Side-chain substitutions in a nanobody against desulfoferrodoxin

The target was desulfoferrodoxin from Clostridia, a non-heme iron protein that reduces superoxide. The site addressed by the binder consisted mainly of beta strands, together with neighbouring loops and a short stretch of helix. All structures and effects described here were computed, and none was confirmed by experiment.

The target sequence was: MVSFYRCELCGNIVGLIKNGGGQLVCCGKHMTKLDANSTDAAQEKHVPLAERKDDKIYVKVGSAEHPMADEHYIEWIAVVTEKGTERVSLSPGEKPEAVFVDKGKATVYAYCNLHGLWKIEI

The binder was a nanobody of 117 residues, with the starting sequence: EVQLVESGGGLVQPGGSLTLSCAASGFTFSLAIMAWYRQAPGKKRELVAYISRSGITYYMKSVKGRFTISRDNAKNSVYLQMNSLRAEDTAVYYCAATWYDSDYKYWGQGTLVTVSS

Residues are numbered sequentially along each chain, without an antibody numbering scheme. In the starting model, the binder's CDR2 lay along target residues Val47 to Arg52 and reached Ile120 and Ile122. CDR1 touched target Leu49, CDR3 ran beside target Tyr58 to Lys60, and framework residues met target Gln43 and Glu44. Each variant was made from the best design up to that point, the current lead, and was compared with it.

As a result of Tyr100Met, in CDR3, predicted affinity toward the target was gained. The tyrosine had rested against target Tyr58, Val59 and Lys60 and had hydrogen bonded to the backbone of Val59. Methionine gave up that bond but kept the packing and extended it to target Leu49 and Glu51. Elsewhere, binder Tyr37 acquired a hydrogen bond to target Ser63. A flexible nonpolar chain probably fitted this surface better than a rigid ring. This variant became the current lead.

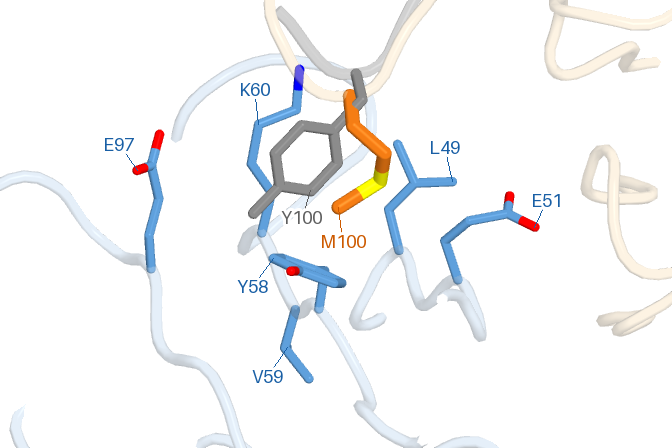
Tyr100Met, with the old side chain in gray, the new one in orange, and target residues including Leu49, Glu51, Tyr58, Val59 and Lys60 in blue. These views use one predicted model apiece and draw its polar contacts as dashes; the text goes by what most predictions agree on, which may be fewer bonds.

Arg53Ser, in CDR2, was predicted to render the binder more potent at binding the target. The arginine had leaned on target Glu51 and bonded to it through the backbone, but had formed no salt bridge despite their opposite charges. Serine retained the backbone bond and added a side-chain hydrogen bond to Glu51, while binder Lys105 picked up contacts with target Ser63. A short hydroxyl seemed better placed to engage the glutamate than a long, charged chain. The substitution was carried forward.

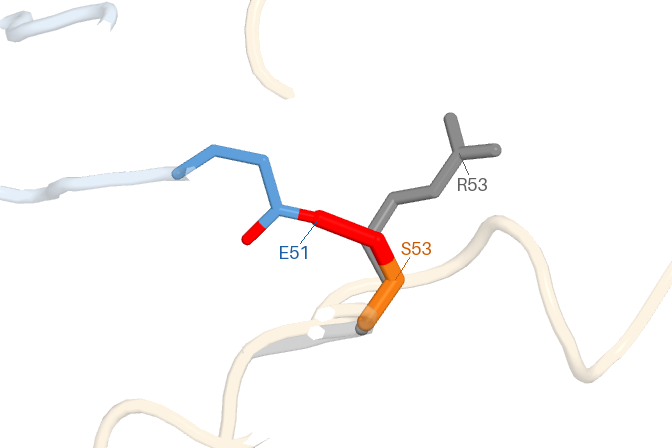
Arg53Ser beside target Glu51.

With Asp103Ile, in CDR3, the modelled affinity was neither clearly raised nor lowered. The aspartate had sat near target Glu65, a pairing of like charges. Isoleucine removed that pairing but only grazed the glutamate, and binder Lys105 stopped packing against target Ser63. The repulsion may have been weak, or its relief may have been offset by the lost contact. The current lead kept Asp103.

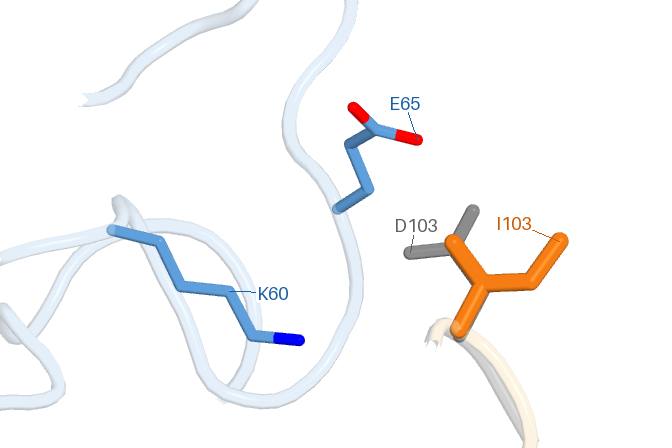
Asp103Ile with target Lys60 and Glu65.

As a result of Ser52Lys, in CDR2, a great deal of predicted affinity was lost. The serine had lain against target Glu51 and hydrogen bonded to it. With lysine, the binder could not be placed reliably on the target, so there were no new contacts to interpret. Although lysine complements glutamate in charge, there was probably too little room for it where the loop approached the target strand. Ser52 was retained.

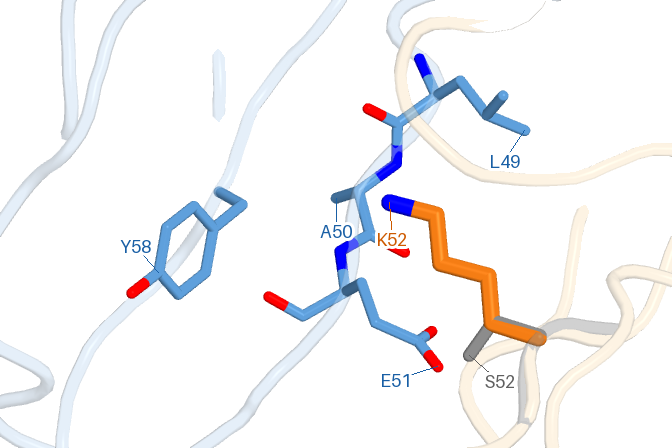
Ser52Lys, laid onto the earlier design's pose, with target Leu49, Ala50, Glu51 and Tyr58.

Tyr104Asp, in CDR3, made the binder more potent at binding the target, according to the prediction. Neither residue held a steady contact with the target, and binder Lys105 lost its hydrogen bond and packing with target Ser63, so the contacts did not explain the gain. The substitution joined Tyr100Met and Arg53Ser in the current lead.

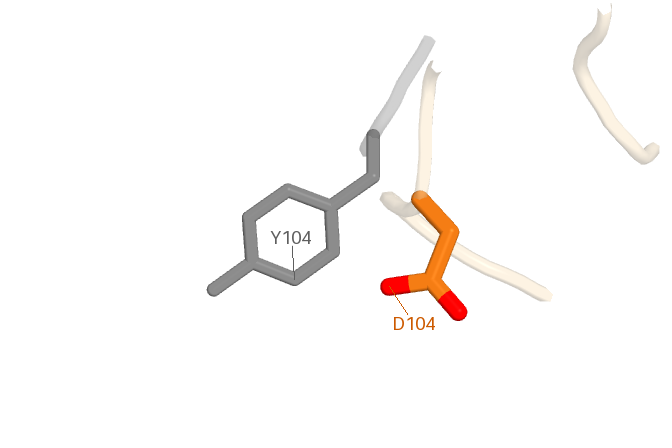
Tyr104Asp, with no target residue close enough to be drawn.

Consider Ile56Tyr, in CDR2. Relative to the current lead, the computed affinity was sharply lowered. Isoleucine had nestled among target Ala50, Glu51, Ile120 and Ile122. Tyrosine kept only Ile122 from that set, and instead packed against and hydrogen bonded to target Arg52. Binder Tyr50 and Ser54 also lost their bonds to the backbone of target Ala50 and Arg52, respectively. The larger ring apparently gained its new contact at the expense of its neighbours, and the variant was set aside.

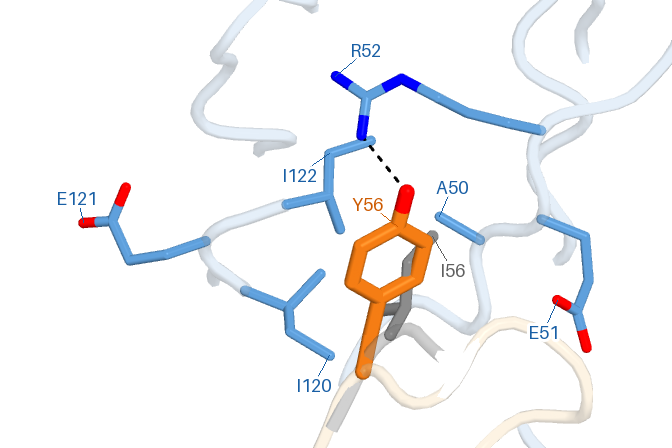
Ile56Tyr with target Ala50, Glu51, Arg52, Ile120 and Ile122.

As a result of Met100Lys, much of the expected affinity was lost. In the current lead, methionine had covered target Leu49 to Glu51 and Tyr58 to Lys60. Lysine kept only Glu51 and Tyr58 among these and came to lie against target Lys53, a like charge. Methionine and lysine are both long and flexible, so the earlier gain here probably depended on nonpolar character as well as shape. Met100 stayed.

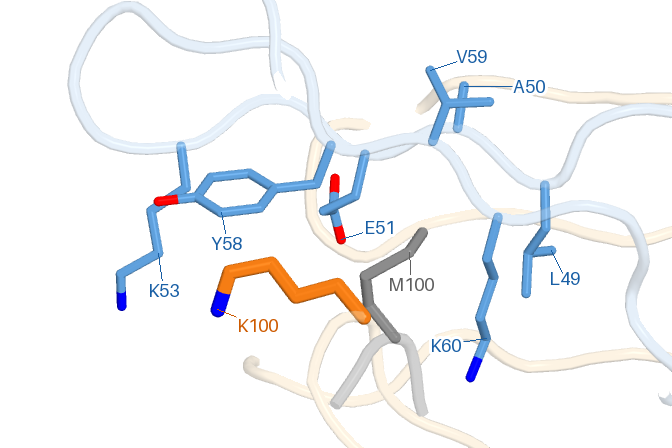
Met100Lys with target Leu49, Glu51, Lys53, Tyr58, Val59 and Lys60.

Lys105Gln, in CDR3, was predicted to leave the binder about as potent as the current lead. The lysine had formed a salt bridge with target Glu44 in the starting design, but by this stage it merely brushed target Ser63 and Ala64. Glutamine did the same, which suggested that the charge now contributed little. The substitution was not carried forward.

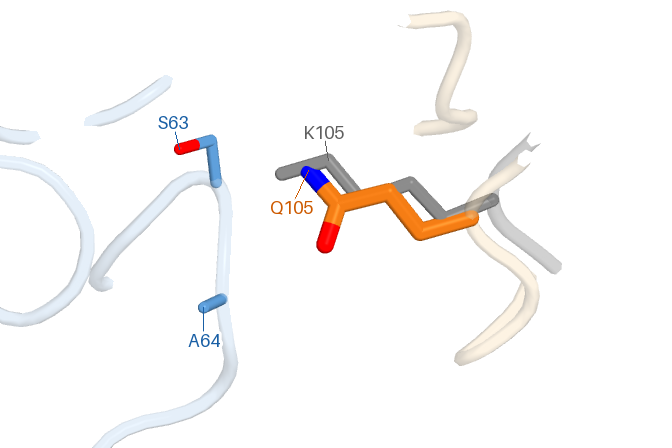
Lys105Gln near target Ser63 and Ala64.

With Ile33Arg, in CDR1, the modelled affinity was greatly lowered. Isoleucine had made a nonpolar contact with target Leu49, whereas the arginine variant had no dependable bound arrangement. Binder Tyr50 and Met100 gathered around the same leucine in the current lead, so arginine would probably have brought both bulk and an uncompensated charge into a hydrophobic cluster. Ile33 was kept.

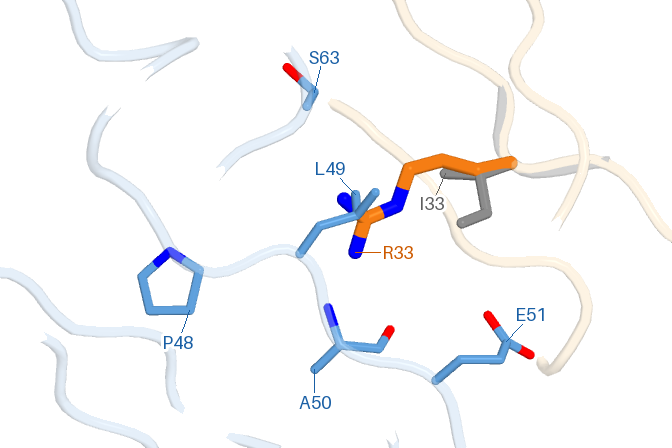
Ile33Arg, laid onto the earlier design's pose, with target Pro48 to Glu51 and Ser63.

As a result of Ser52Asn, predicted affinity fell steeply. Asparagine exchanged the serine's hydrogen bond to target Glu51 for packing against that residue and a bond to the backbone of target Ala50. Nearby, binder Ser54 lost its backbone bond to Glu51 and its contacts with target Arg52. Taken together with the lysine variant, this suggested that even a modest increase in size at position 52 unsettled the loop. The current lead was unchanged.

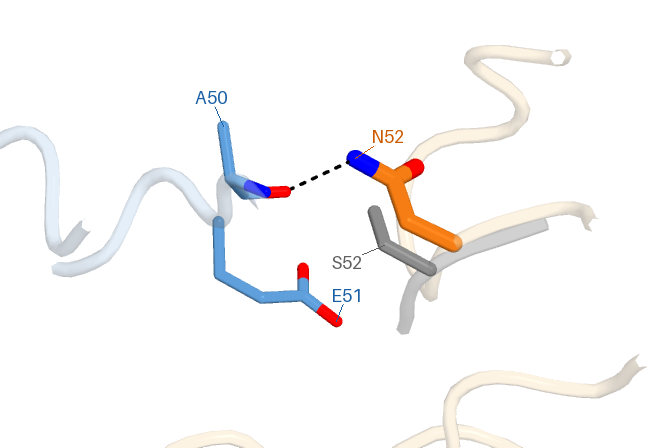
Ser52Asn beside target Ala50 and Glu51.

Tyr50Ile, in CDR2, rendered the binder far less potent in the prediction. The tyrosine had hydrogen bonded to the backbone of target Pro48 and Ala50 while lying against Leu49 and Ile120. Isoleucine preserved only the Leu49 contact. Binder Tyr37 also lost its contacts with target Glu44 and Ser63, and binder Met100 drew away from target Val59. Hydrophobicity alone seemed unable to replace the reach of the ring and its hydroxyl, and Tyr50 remained.

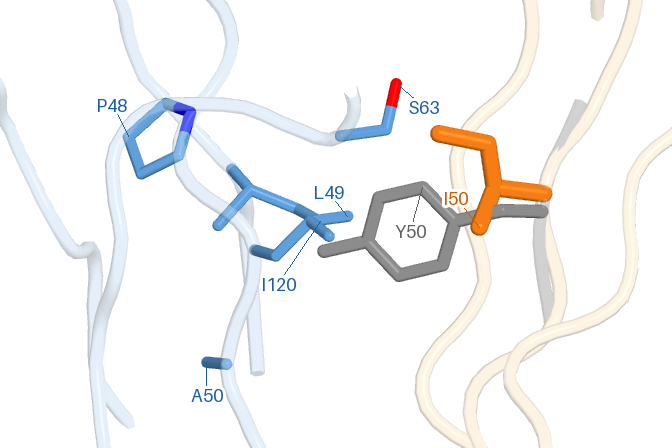
Tyr50Ile with target Pro48, Leu49, Ala50, Ser63 and Ile120.

Consider Ile56Met. The computed affinity was lowered, though less severely than with tyrosine. Methionine held on to target Ile122 but no longer packed against Ala50, Glu51 or Ile120. New contacts elsewhere, including a bond from binder Ser52 to the backbone of target Ala50, did not make up the difference. Since both side chains are nonpolar, the compact, branched shape of isoleucine probably mattered here. The variant was dropped.

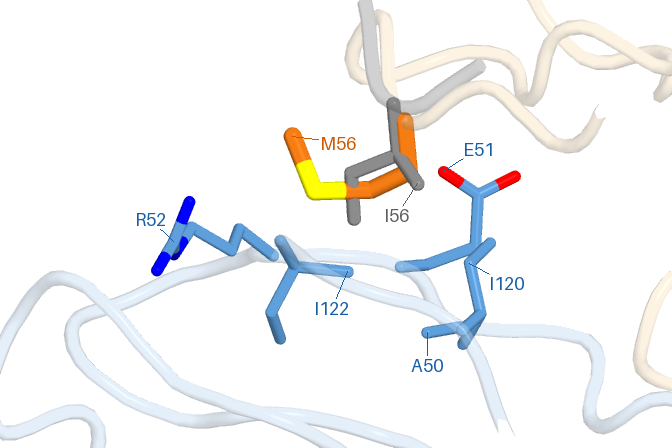
Ile56Met with target Ala50, Glu51, Arg52, Ile120 and Ile122.

As a result of Tyr58Asn, in the binder's CDR2, a large amount of predicted affinity was lost. This tyrosine had hydrogen bonded to target Gln43 and rested on target Val47 and Ile120. Asparagine reached only Ile120, and a new salt bridge between binder Arg45 and target Glu44 did not compensate. The small amide was presumably too short to span the same surface, and it was not adopted.

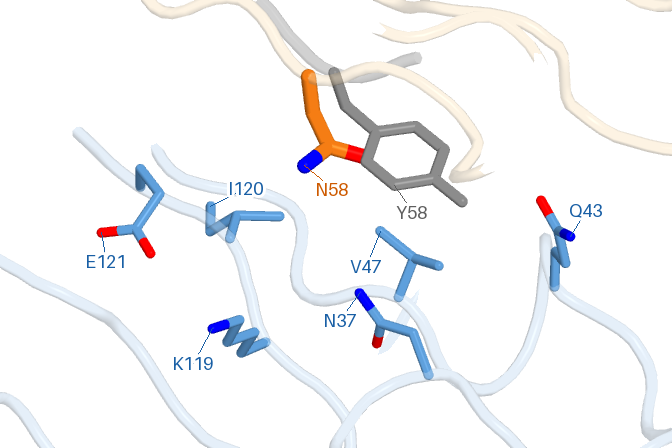
Binder Tyr58Asn with target Asn37, Gln43, Val47 and Ile120.

Tyr58Leu was predicted to make the binder much less potent at binding the target. Leucine preserved the packing against target Val47 and Ile120, but it could not hydrogen bond to target Gln43, and binder Leu47 lost its backbone bond to that glutamine too. The polar link to Gln43, missing with asparagine as well, therefore appeared to be an important part of the tyrosine's role. The binder kept Tyr58.

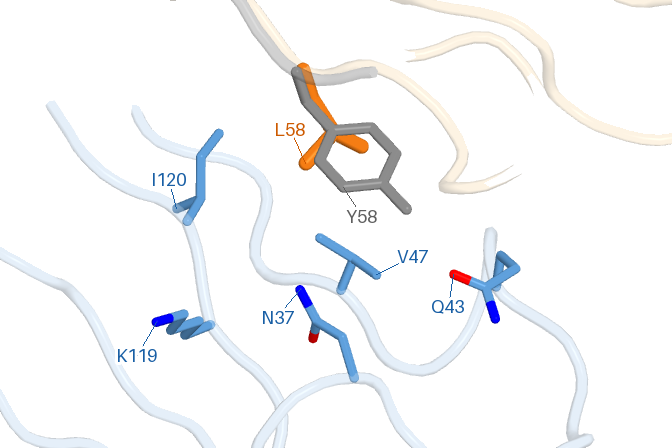
Binder Tyr58Leu with target Asn37, Gln43, Val47 and Ile120.

With Ile56Arg, the modelled affinity dropped far below that of the current lead. Where isoleucine had fitted against target Ala50, Glu51, Ile120 and Ile122, the arginine variant gave no trustworthy placement on the target. A long, charged side chain was probably ill suited to this largely nonpolar patch, even with a glutamate at its edge. Ile56 stayed.

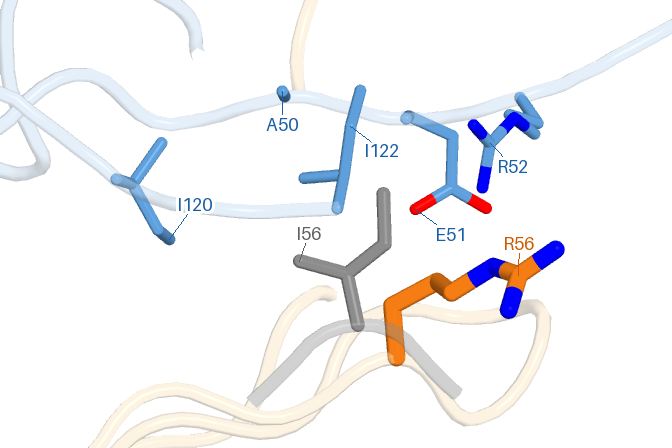
Ile56Arg with target Ala50, Glu51, Arg52, Ile120 and Ile122.

As a result of Tyr50Asp, expected affinity declined heavily. No reliable complex emerged to compare with the tyrosine's packing and hydrogen bonds. Aspartate lacks the ring that had covered target Leu49 and Ile120, and its charge would probably be costly to bury beside them. The substitution was discarded.

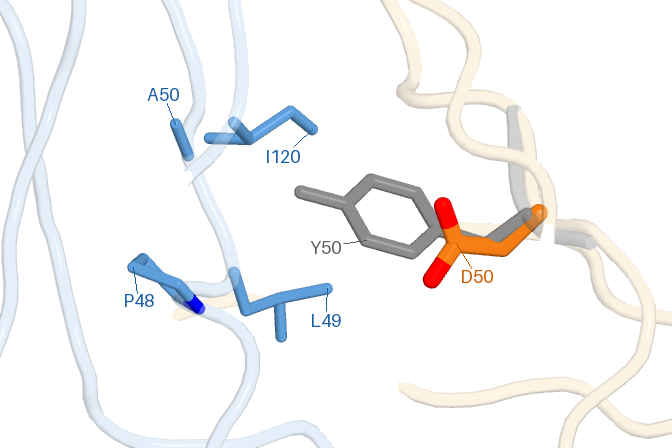
Tyr50Asp, laid onto the earlier design's pose, with target Pro48, Leu49, Ala50 and Ile120.

Tyr50Val left the binder far less potent in the prediction. Valine made only glancing contact with target Leu49 and lost both the packing against Ile120 and the bonds to the backbone of Pro48 and Ala50. As with isoleucine and aspartate, a shorter side chain apparently could not do the combined work of the ring and hydroxyl. The current lead was retained.

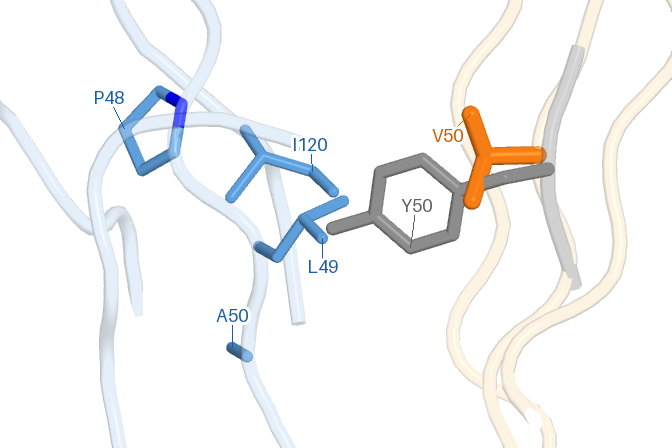
Tyr50Val with target Pro48, Leu49, Ala50 and Ile120.

The best design overall was Arg53Ser/Tyr100Met/Tyr104Asp. Its interface was modelled with confidence, and it was predicted to bind far better than the starting design.

Its sequence was: EVQLVESGGGLVQPGGSLTLSCAASGFTFSLAIMAWYRQAPGKKRELVAYISSSGITYYMKSVKGRFTISRDNAKNSVYLQMNSLRAEDTAVYYCAATWMDSDDKYWGQGTLVTVSS

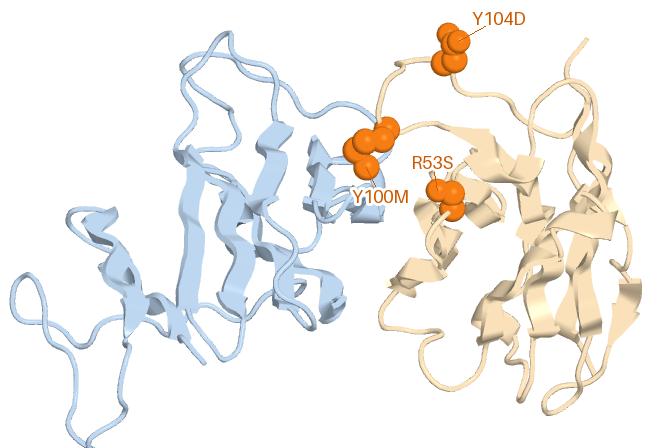
The whole final complex, with the target in pale blue, the binder in pale orange and the side chains that differ from the start as orange spheres.

The predictions favored a binder that covered the target's nonpolar strand surface with closely fitted side chains: Ile33 against target Leu49, a branched Ile56 against target Ile120 and Ile122, and a flexible, uncharged Met100 spanning target Leu49 and Val59. At binder positions 50 and 58 they favored tyrosine, which combined packing with hydrogen bonds to the target backbone and to target Gln43, respectively. Around target Glu51 they favored small hydroxyl side chains at binder positions 52 and 53, next to Ser54, which was never varied. Binder positions 103 and 105 tolerated the substitutions tried, and aspartate was preferred to tyrosine at 104 for reasons the contacts did not reveal.

The changes to avoid, by these predictions, were charged residues at binder positions 33, 50, 56 and 100, added bulk at 52, longer or larger side chains at 56, and shorter replacements for the tyrosines at 50 and 58. Even beside an acidic target residue, a close fit and a well-placed hydrogen bond appeared to count for more than an opposite charge.